# Substitutions in a nanobody designed against an RNA 2',3'-cyclic phosphodiesterase

Target, an RNA 2',3'-cyclic phosphodiesterase from Actinomycetota: MTQTRAKAPASFEGRERIRLFCALRLPPETVRELVEWQRHAFGDARDVRVLSAEHLHITLAFLGHRPVGEVESILDALREAAAGAERPLLSLRRYRETRSVGMLALDDEGGRAGLLARDLHTRLEALGVYEPERREWLPHVTVLRFKVRPRLRPQLPDLERFSPSDAAVYLSRLRPGGAQYEVLESVVLGGR

Starting nanobody: QVQLQESGGGLVQAGGSLRLSCAASGNTFSIKVYGWYRQAPGKEREFVASIWPGDFTFYADSVKGRFTISRDNAKNTVYLQMNSLKPEDTAVYYCAVTESVLEWIRGRGYYWGQGTQVTVSS

Computed backbone of the complex, before any changes:
């Protein structure tokens, strides 16, 4: 028997930084439909990177590189925001491109995702770990990355309305071929 | 509920290498984080390395570039490859695990091994 209740020494000297973001997780069936759609929509596109299943999500807040010691307070902020939130009800609106990404913009019934994001941003700002954009936050799923806009006009996936049931704090690390993501913790929406 | 067994310690000359292993048994499906701590005589136990889900790894500054943590999930075993060993690395090395990243960060809920002695002579 090697179990002990002794506390470990404090964290990684308090200086280690990790790249974090908060996101709504997509339902598994939604992810499967999006991956299949991406194959048809982008299969012949050149010089683009099609995001894989594990990279499909709805970003709530990008936090950048944060000291490991801040993870607990960030998670507490997410838990508090999630506890007060109704589950979002989302549907596809359109495909759009920026200089570097292709994304699916979403309609947000009752503004539920927007309310969650605003509450989370306020809490994260109070912690000093996030500065909200001046523009209103709007939900989207990044599906494609590129260095040069491909100017694609894919048909939208035929996707039913969907409702994320949880949000998570993600750890992110750059790898060859793109970022690797891991869920540090997830939180059920609605305090369940 | 989780038992940990370290192995691989011993006596080595400065500049040498050792590989520590720690096999977990019992309720191992719940383990999320593995790590290593060490304690030299008369000193407090200190963090050495950890490996989190997705094989995210973290090291104390004193061992970066010399030590490598890795794991084999099928065997519920964590390893510490220690290269370019120095007399200052002499310590009892303890394997540690938690059932969540948050518990690891908080410093609570750790299961500890019995430790394995590493002695680095000049």
């Amino acid at each position: 028997m090697t179990q002990t209740r002794a506390k470990a020494p404090a964290s990684f000297e308090g200086r280690e930084r990790i790249r974090l973001f908060c996101a709504l997780r997509l339902p598994p069936e939604t992810v499967r439909e999006l991956v299949e759609w991406q194959r048809h929509a982008f299969g012949d596109a050149r010089d683009v990177r099609v995001l894989s299943a594990e990279h499909l999500h709805i970003t709530l807040a990008f936090l950048g590189h944060r000291p490991v010691g801040e993870v607990e307070s960030i998670l507490d902020a997410l838990r508090e925001a999630a506890a007060g939130a109704e589950r979002p009800l989302l549907s596809l609106r359109r495909y759009r491109e920026t200089r570097s990404v292709g994304m699916l913009a979403l309609d947000d019934e009752g503004g539920r995702a927007g309310l969650l994001a605003r509450d989370l941003h306020t809490r994260l700002e109070a912690l000093g770990v996030y500065e909200p954009e001046r523009r209103e936050w709007l939900p989207h799923v990044t599906v494609l990355r590129f260095k040069v806009r491909p100017r694609l006009r894919p048909q939208l996936p035929d996707l039913e309305r969907f409702s994320p049931s949880d949000a998570a704090v993600y750890l992110s690390r750059l790898r060859p071929g793109g970022a690797q993501y891991e869920v540090l913790e997830s939180v059920v929406l609605g305090g369940r | 509920q989780v038992q940990l067994q370290e192995s691989g310690g011993g006596l080595v000359q400065a500049g040498g290498s050792l590989r520590l292993s720690c096999a977990a048994s019992g309720n191992t499906f719940s383990i999320k984080v593995y790590g290593w701590y060490r304690q030299a005589p008369g000193k407090e136990r200190e963090f050495v390395a950890s490996i989190w889900p997705g094989d995210f790894t973290f090291y104390a500054d004193s061992v970066k570039g010399r030590f490598t943590i890795s794991r084999d999930n099928a065997k519920n075993t964590v390893y510490l490859q220690m290269n370019s060993l120095k007399p200052e690395d002499t310590a009892v090395y303890y394997c540690a695990v938690t059932e969540s990243v948050l518990e690891w960060i908080r410093g609570r809920g750790y299961y500890w091994g019995q430790g394995t002695q590493v002695t680095v002579s000049s």

Residues are numbered sequentially along each chain, without an antibody numbering scheme. All structures and binding outcomes were computed, not measured.

The nanobody's CDR2 loop initially lay against target strands bearing Ile18, Leu171 to Arg173 and Gln180 to Leu184. CDR3 reached a target helix at Val68, Val71 and Glu72 and, with the framework, met the target's N-terminal segment around Ala8 and Phe12.

Each mutant was built on and compared with the template, the best design up to that point. Residues belong to the nanobody unless assigned to the target.

## Mutant 1: arginine 108 to glutamate, tyrosine 110 to phenylalanine

In CDR3, Arg108 had no persistent contact, and Tyr110 rested against target Ala8. Predicted affinity rose, and this mutant became the template. Glu108 met target Lys7, while Phe110 kept the Ala8 contact and formed a backbone hydrogen bond with target Ala6. Glu103, Gly109 and Tyr111 also engaged target Arg5. Reversing the charge may have suited this basic segment, although neither change was tested alone.

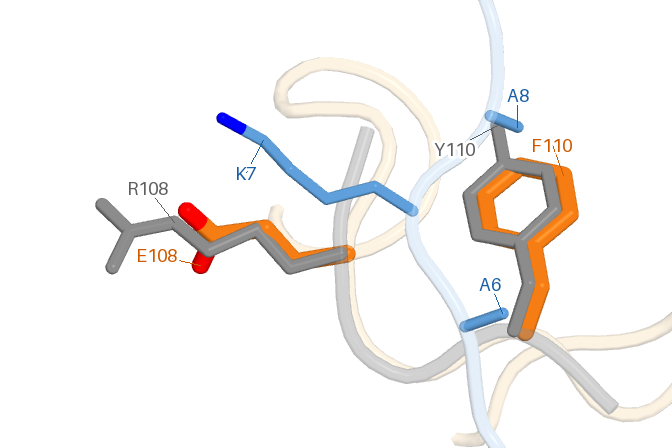
Arginine 108 to glutamate and tyrosine 110 to phenylalanine beside target Ala6, Lys7 and Ala8, with old side chains gray, new ones orange and target residues blue. Each close-up shows one of several predicted models, with close polar atoms joined by dashes; a bond that most other predictions lack is treated as absent in the text.

## Mutant 2: tryptophan 104 to aspartate, phenylalanine 110 to leucine

Trp104 hydrogen-bonded to target Ser11, and Phe110 touched target Ala6 and Ala8. The mutant was far less likely to bind, by the model. It could not be placed reliably on the target, so contacts offered no explanation. One or both rings may have supported the shape of CDR3.

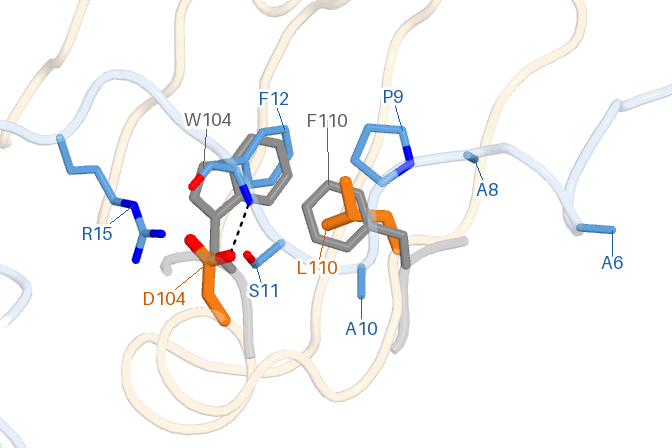
Tryptophan 104 to aspartate and phenylalanine 110 to leucine, with target Ala6, Ala8, Ser11 and Phe12.

## Mutant 3: glycine 107 to valine

Gly107 in CDR3 shared a backbone hydrogen bond with target Ala8. The result was a predicted loss. Val107 touched target Ala8 and Phe12, but that bond disappeared, as did the contact of Tyr37 with target Pro9. A branched side chain probably kept the two backbones apart.

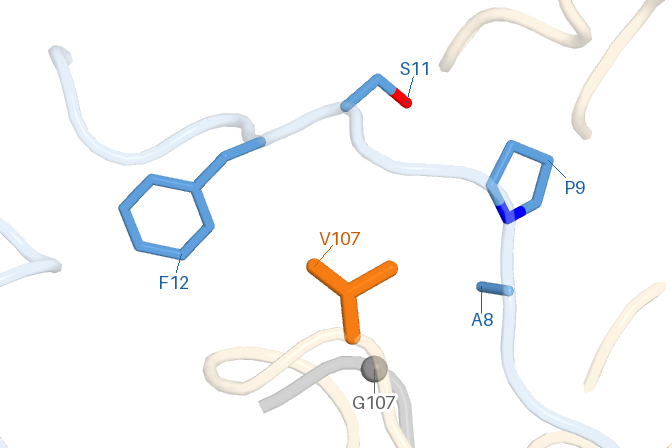
Glycine 107 to valine, with target Ala8, Pro9, Ser11 and Phe12.

## Mutant 4: proline 53 to glutamine, glycine 109 to proline

Pro53 in CDR2 grazed target Glu182, and the Gly109 backbone hydrogen-bonded to target Arg5. Together the changes gave a poorer predicted binder. Gln53 leaned on Glu182, and Pro109 kept the bond while touching target Arg5 to Lys7. These added contacts did not explain the decline, but removing one proline and introducing another may have disturbed either loop.

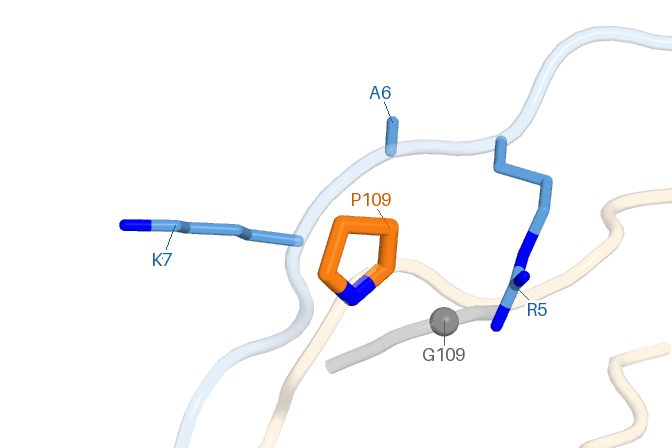
Glycine 109 to proline, with target Arg5, Ala6 and Lys7.

## Mutant 5: valine 101 to isoleucine, arginine 106 to aspartate

Val101 contacted target Leu184, and Arg106 formed a salt bridge with target Glu72. Predicted affinity fell sharply. Ile101 retained its contact, whereas Asp106 put a negative charge beside Glu72, which Leu102 no longer reached. Attraction turned to repulsion was the likeliest cause, though the changes were not separated.

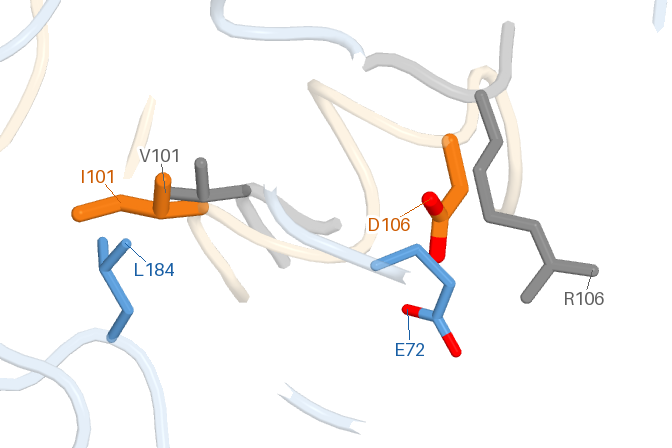
Valine 101 to isoleucine and arginine 106 to aspartate, with target Glu72 and Leu184.

## Mutant 6: proline 53 to tyrosine

Pro53 made only marginal contact with target Glu182. With tyrosine there, the nanobody was less likely to bind, by the model. Tyr53 settled against Glu182, but Trp52 left target Leu184, and Phe56 left target Gln180 and Glu182. As in mutant 4, proline may have mattered more for shaping CDR2 than for direct contact.

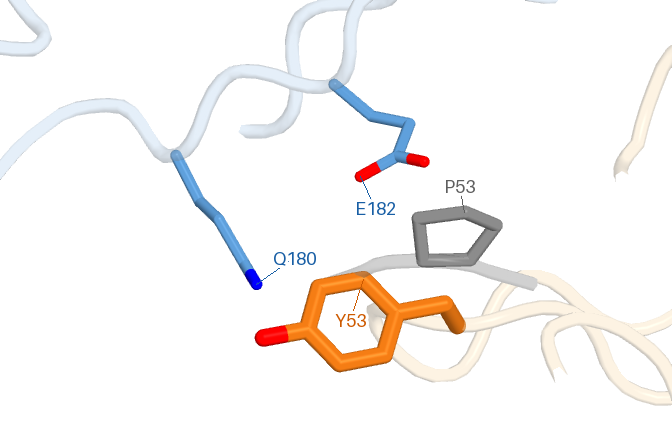
Proline 53 to tyrosine, with target Gln180 and Glu182.

## Mutant 7: phenylalanine 56 to methionine, leucine 102 to histidine

Phe56 covered target Leu171 to Arg173, Gln180 and Glu182, while Leu102 touched target Glu72, Leu75 and Glu185. The pair brought a predicted loss. Met56 reached only target Ile18, Leu171 and Arg173, and the Gly54 backbone lost its bond to target Gln180. His102 hydrogen-bonded to Glu185, which perhaps failed to offset poorer strand coverage or reduced hydrophobicity beside Leu75.

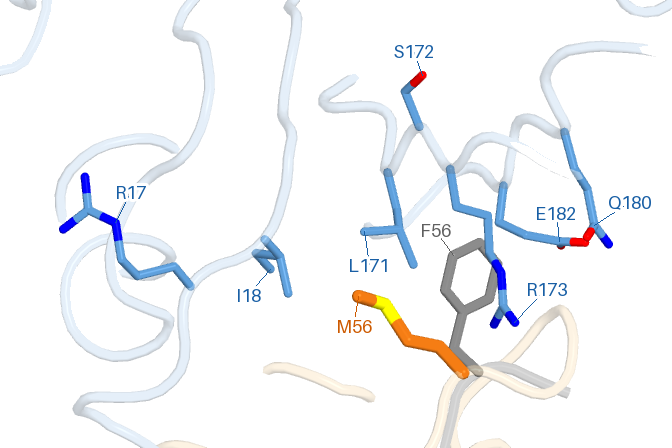
Phenylalanine 56 to methionine, with target Ile18, Leu171 to Arg173, Gln180 and Glu182.

## Mutant 8: tyrosine 59 to tryptophan, leucine 102 to tyrosine

Tyr59 in CDR2 brushed target Glu16, and Leu102 lay between the target's helix and its Glu185. Predicted affinity fell. Trp59 found no lasting partner, while Tyr102 shifted to target Leu75, Asp76 and Arg79, hydrogen-bonding to Asp76. Ile105 lost target Val68, suggesting that the larger ring displaced CDR3, although Trp59 may have contributed to the decline.

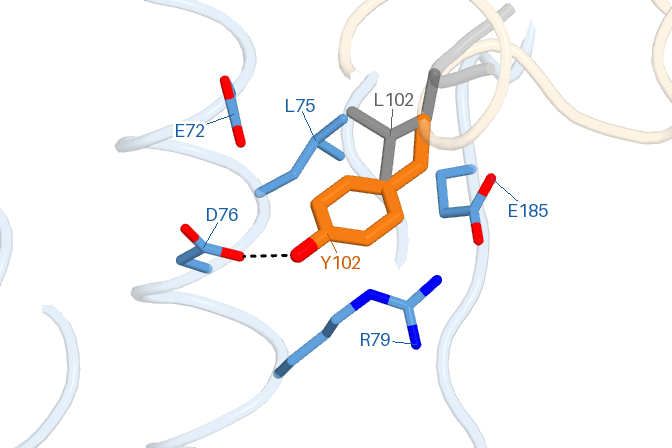
Leucine 102 to tyrosine, with target Glu72, Leu75, Asp76, Arg79 and Glu185.

## Mutant 9: phenylalanine 58 to leucine

Phe58 in CDR2 sat against target Phe12, Glu16 and Ile18. Leucine made a poorer predicted binder. It kept only Glu16, and both Gly54 and Phe56 lost target Gln180. The smaller side chain apparently could not span the hydrophobic patch.

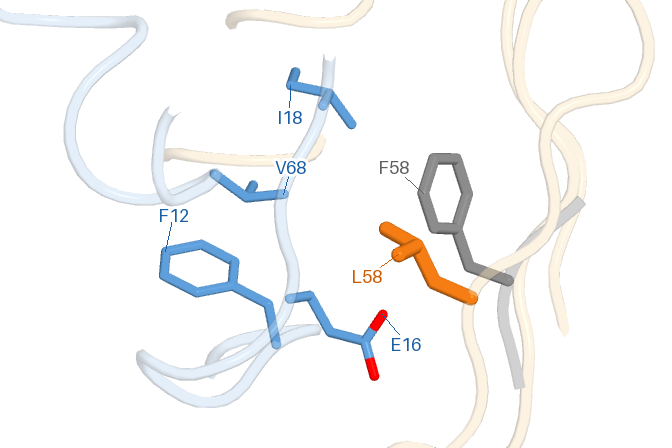
Phenylalanine 58 to leucine, with target Phe12, Glu16, Ile18 and Val68.

## Mutant 10: phenylalanine 56 to glutamate, serine 100 to glycine

Phe56 spread across the target strands, and Ser100 in CDR3 skimmed target Glu185. Predicted affinity was essentially unchanged, and the template was retained. Gly100 had no stable contact, but Glu56 formed a salt bridge with target Arg173, and Lys32 in CDR1 formed one with target Glu182. Charge pairing may have compensated for the missing ring.

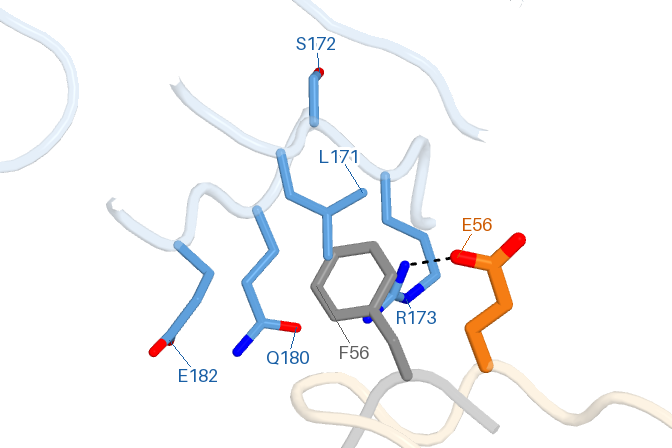
Phenylalanine 56 to glutamate, with target Leu171 to Arg173, Gln180 and Glu182.

## Mutant 11: glycine 54 to leucine, glycine 109 to asparagine

These glycines made backbone hydrogen bonds, Gly54 to target Gln180 and Gly109 to target Arg5. A large predicted gain followed, making this the new template. Leu54 covered target Leu171 to Arg173 and Gln180 to Glu182, taking over surface from Phe56, and its backbone bonded to Arg173. Asn109 kept its bond and added contact with Arg5, while Lys32 paired with target Glu182. Filling space over the strands was a plausible cause, but neither change was isolated.

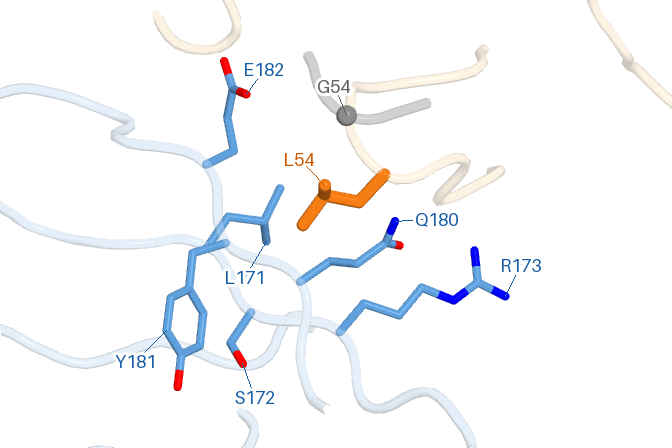
Glycine 54 to leucine, with target Leu171 to Arg173 and Gln180 to Glu182.

## Mutant 12: lysine 32 to tyrosine, leucine 102 to asparagine

Lys32 was paired with target Glu182, and Leu102 touched target Leu75 and Glu185. This was a much poorer predicted binder. Tyr32 only grazed target Glu182 to Leu184, and Asn102 retained Leu75 alone. Losing the salt bridge, placing a polar amide against a leucine, or both could have been responsible.

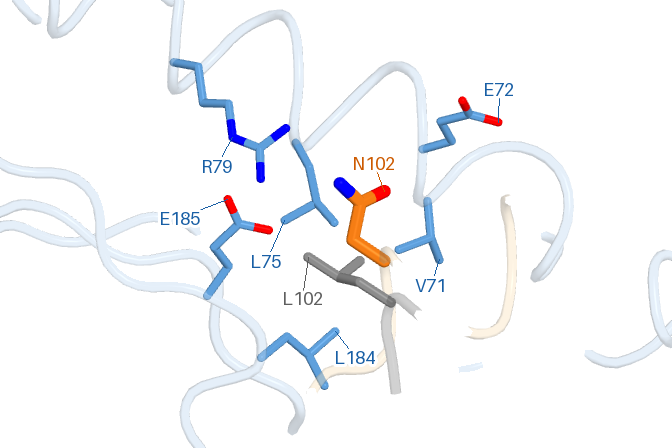
Leucine 102 to asparagine, with target Glu72, Leu75, Leu184 and Glu185.

## Mutant 13: phenylalanine 56 to tyrosine

In this template, Phe56 contacted target Leu171 and Arg173. The mutant was more likely to bind, by the model, and became the template. Tyr56 kept those contacts, added target Ile18 and hydrogen-bonded to the backbone of target Arg19 and Ser172. The added hydroxyl probably anchored the ring without sacrificing its fit.

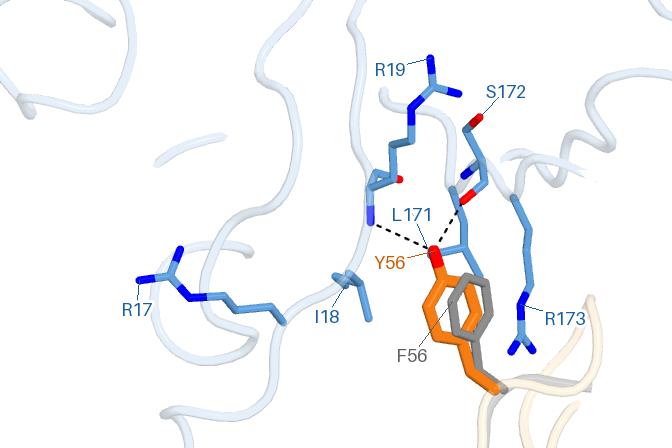
Phenylalanine 56 to tyrosine, with target Ile18, Arg19 and Leu171 to Arg173.

## Mutant 14: leucine 54 to serine, glutamate 108 to serine

Leu54 lay across the target strands, with backbone bonds to target Arg173 and Arg175, while Glu108 lightly touched target Lys7. Predicted affinity dropped. Ser54 kept those bonds and added one to target Gln180, but covered only Arg173 and Gln180. Ser108 had no regular partner, and Asn109 lost its bond to target Arg5. Less buried surface, the missing negative charge or both may explain the loss.

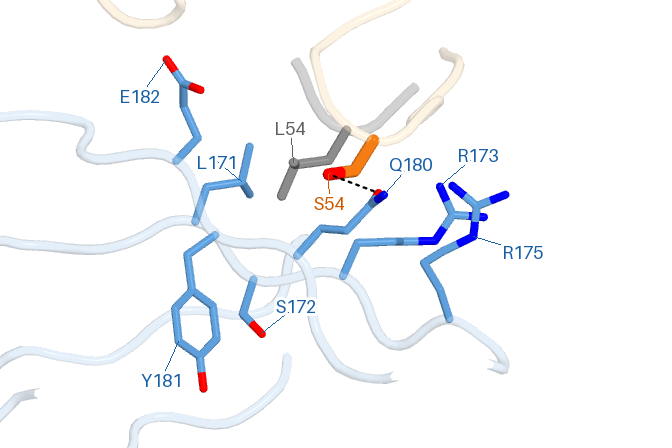
Leucine 54 to serine, with target Leu171 to Arg173, Arg175 and Gln180 to Glu182.

## Mutant 15: glutamate 99 to aspartate, tyrosine 111 to tryptophan

Both residues held target Arg5, Glu99 by a salt bridge and Tyr111 by a hydrogen bond. There was no clear predicted gain or loss, so the template stayed. Asp99 and Asn109 lost Arg5, and Trp111 moved to target Thr2 and Gln3. The target's N-terminus may accept more than one arrangement.

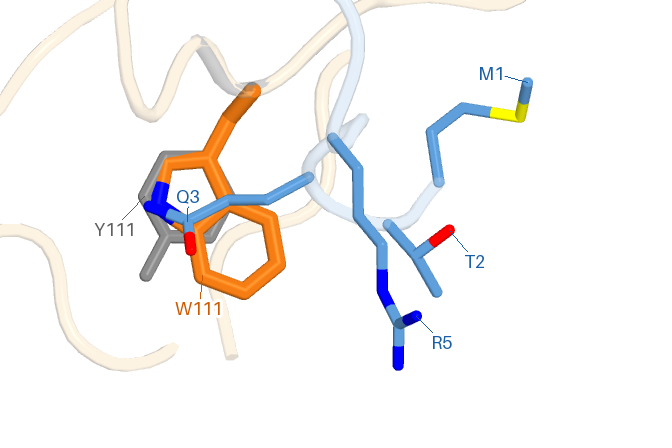
Tyrosine 111 to tryptophan, with target Met1, Thr2, Gln3 and Arg5.

## Mutant 16: valine 101 to threonine, glycine 107 to serine

Val101 touched target Leu184, and Gly107 bonded to the backbone of target Ala8. The mutant was about as likely to bind, by the model, and was not carried forward. Both interactions survived, although Asn109 lost its bond to target Arg5. Threonine resembles valine in shape, and serine, unlike valine at 107, seemed small enough to let the backbones meet.

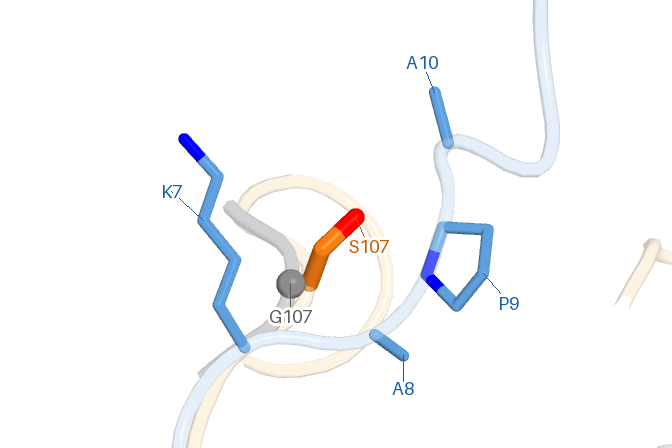
Glycine 107 to serine, with target Lys7 to Ala10.

## Final design and the preferences of the site

Mutant 13 was the best design, a far better predicted binder than the start, with a confidently modelled interface. It carried glycine 54 to leucine, phenylalanine 56 to tyrosine, arginine 108 to glutamate, glycine 109 to asparagine and tyrosine 110 to phenylalanine.

Final nanobody: QVQLQESGGGLVQAGGSLRLSCAASGNTFSIKVYGWYRQAPGKEREFVASIWPLDYTFYADSVKGRFTISRDNAKNTVYLQMNSLKPEDTAVYYCAVTESVLEWIRGENFYWGQGTQVTVSS

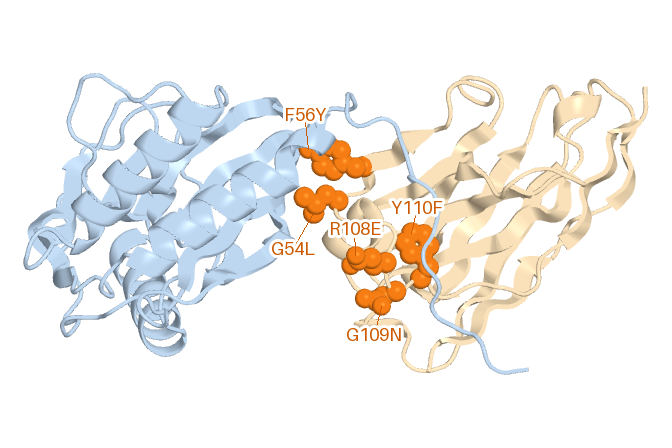
The final complex, with the target pale blue, the nanobody pale orange and side chains differing from the start as orange spheres.

Over the target strands, the predictions favored proline at 53, a ring with a hydroxyl at 56 and phenylalanine at 58, beside target Ile18. With support only from paired changes, they also favored hydrophobic bulk at 54, leucine at 102 against target Leu75, and positive charges at 32 and 106 facing target Glu182 and Glu72.

Along the target's N-terminal segment, they favored backbone pairing, with glycine or serine at 107 and, less certainly, Glu108, Asn109 and Phe110. The predictions argued against valine at 107, tyrosine at 53, leucine at 58, negative charge beside target Glu72, and removing the rings at 104 and 110 together.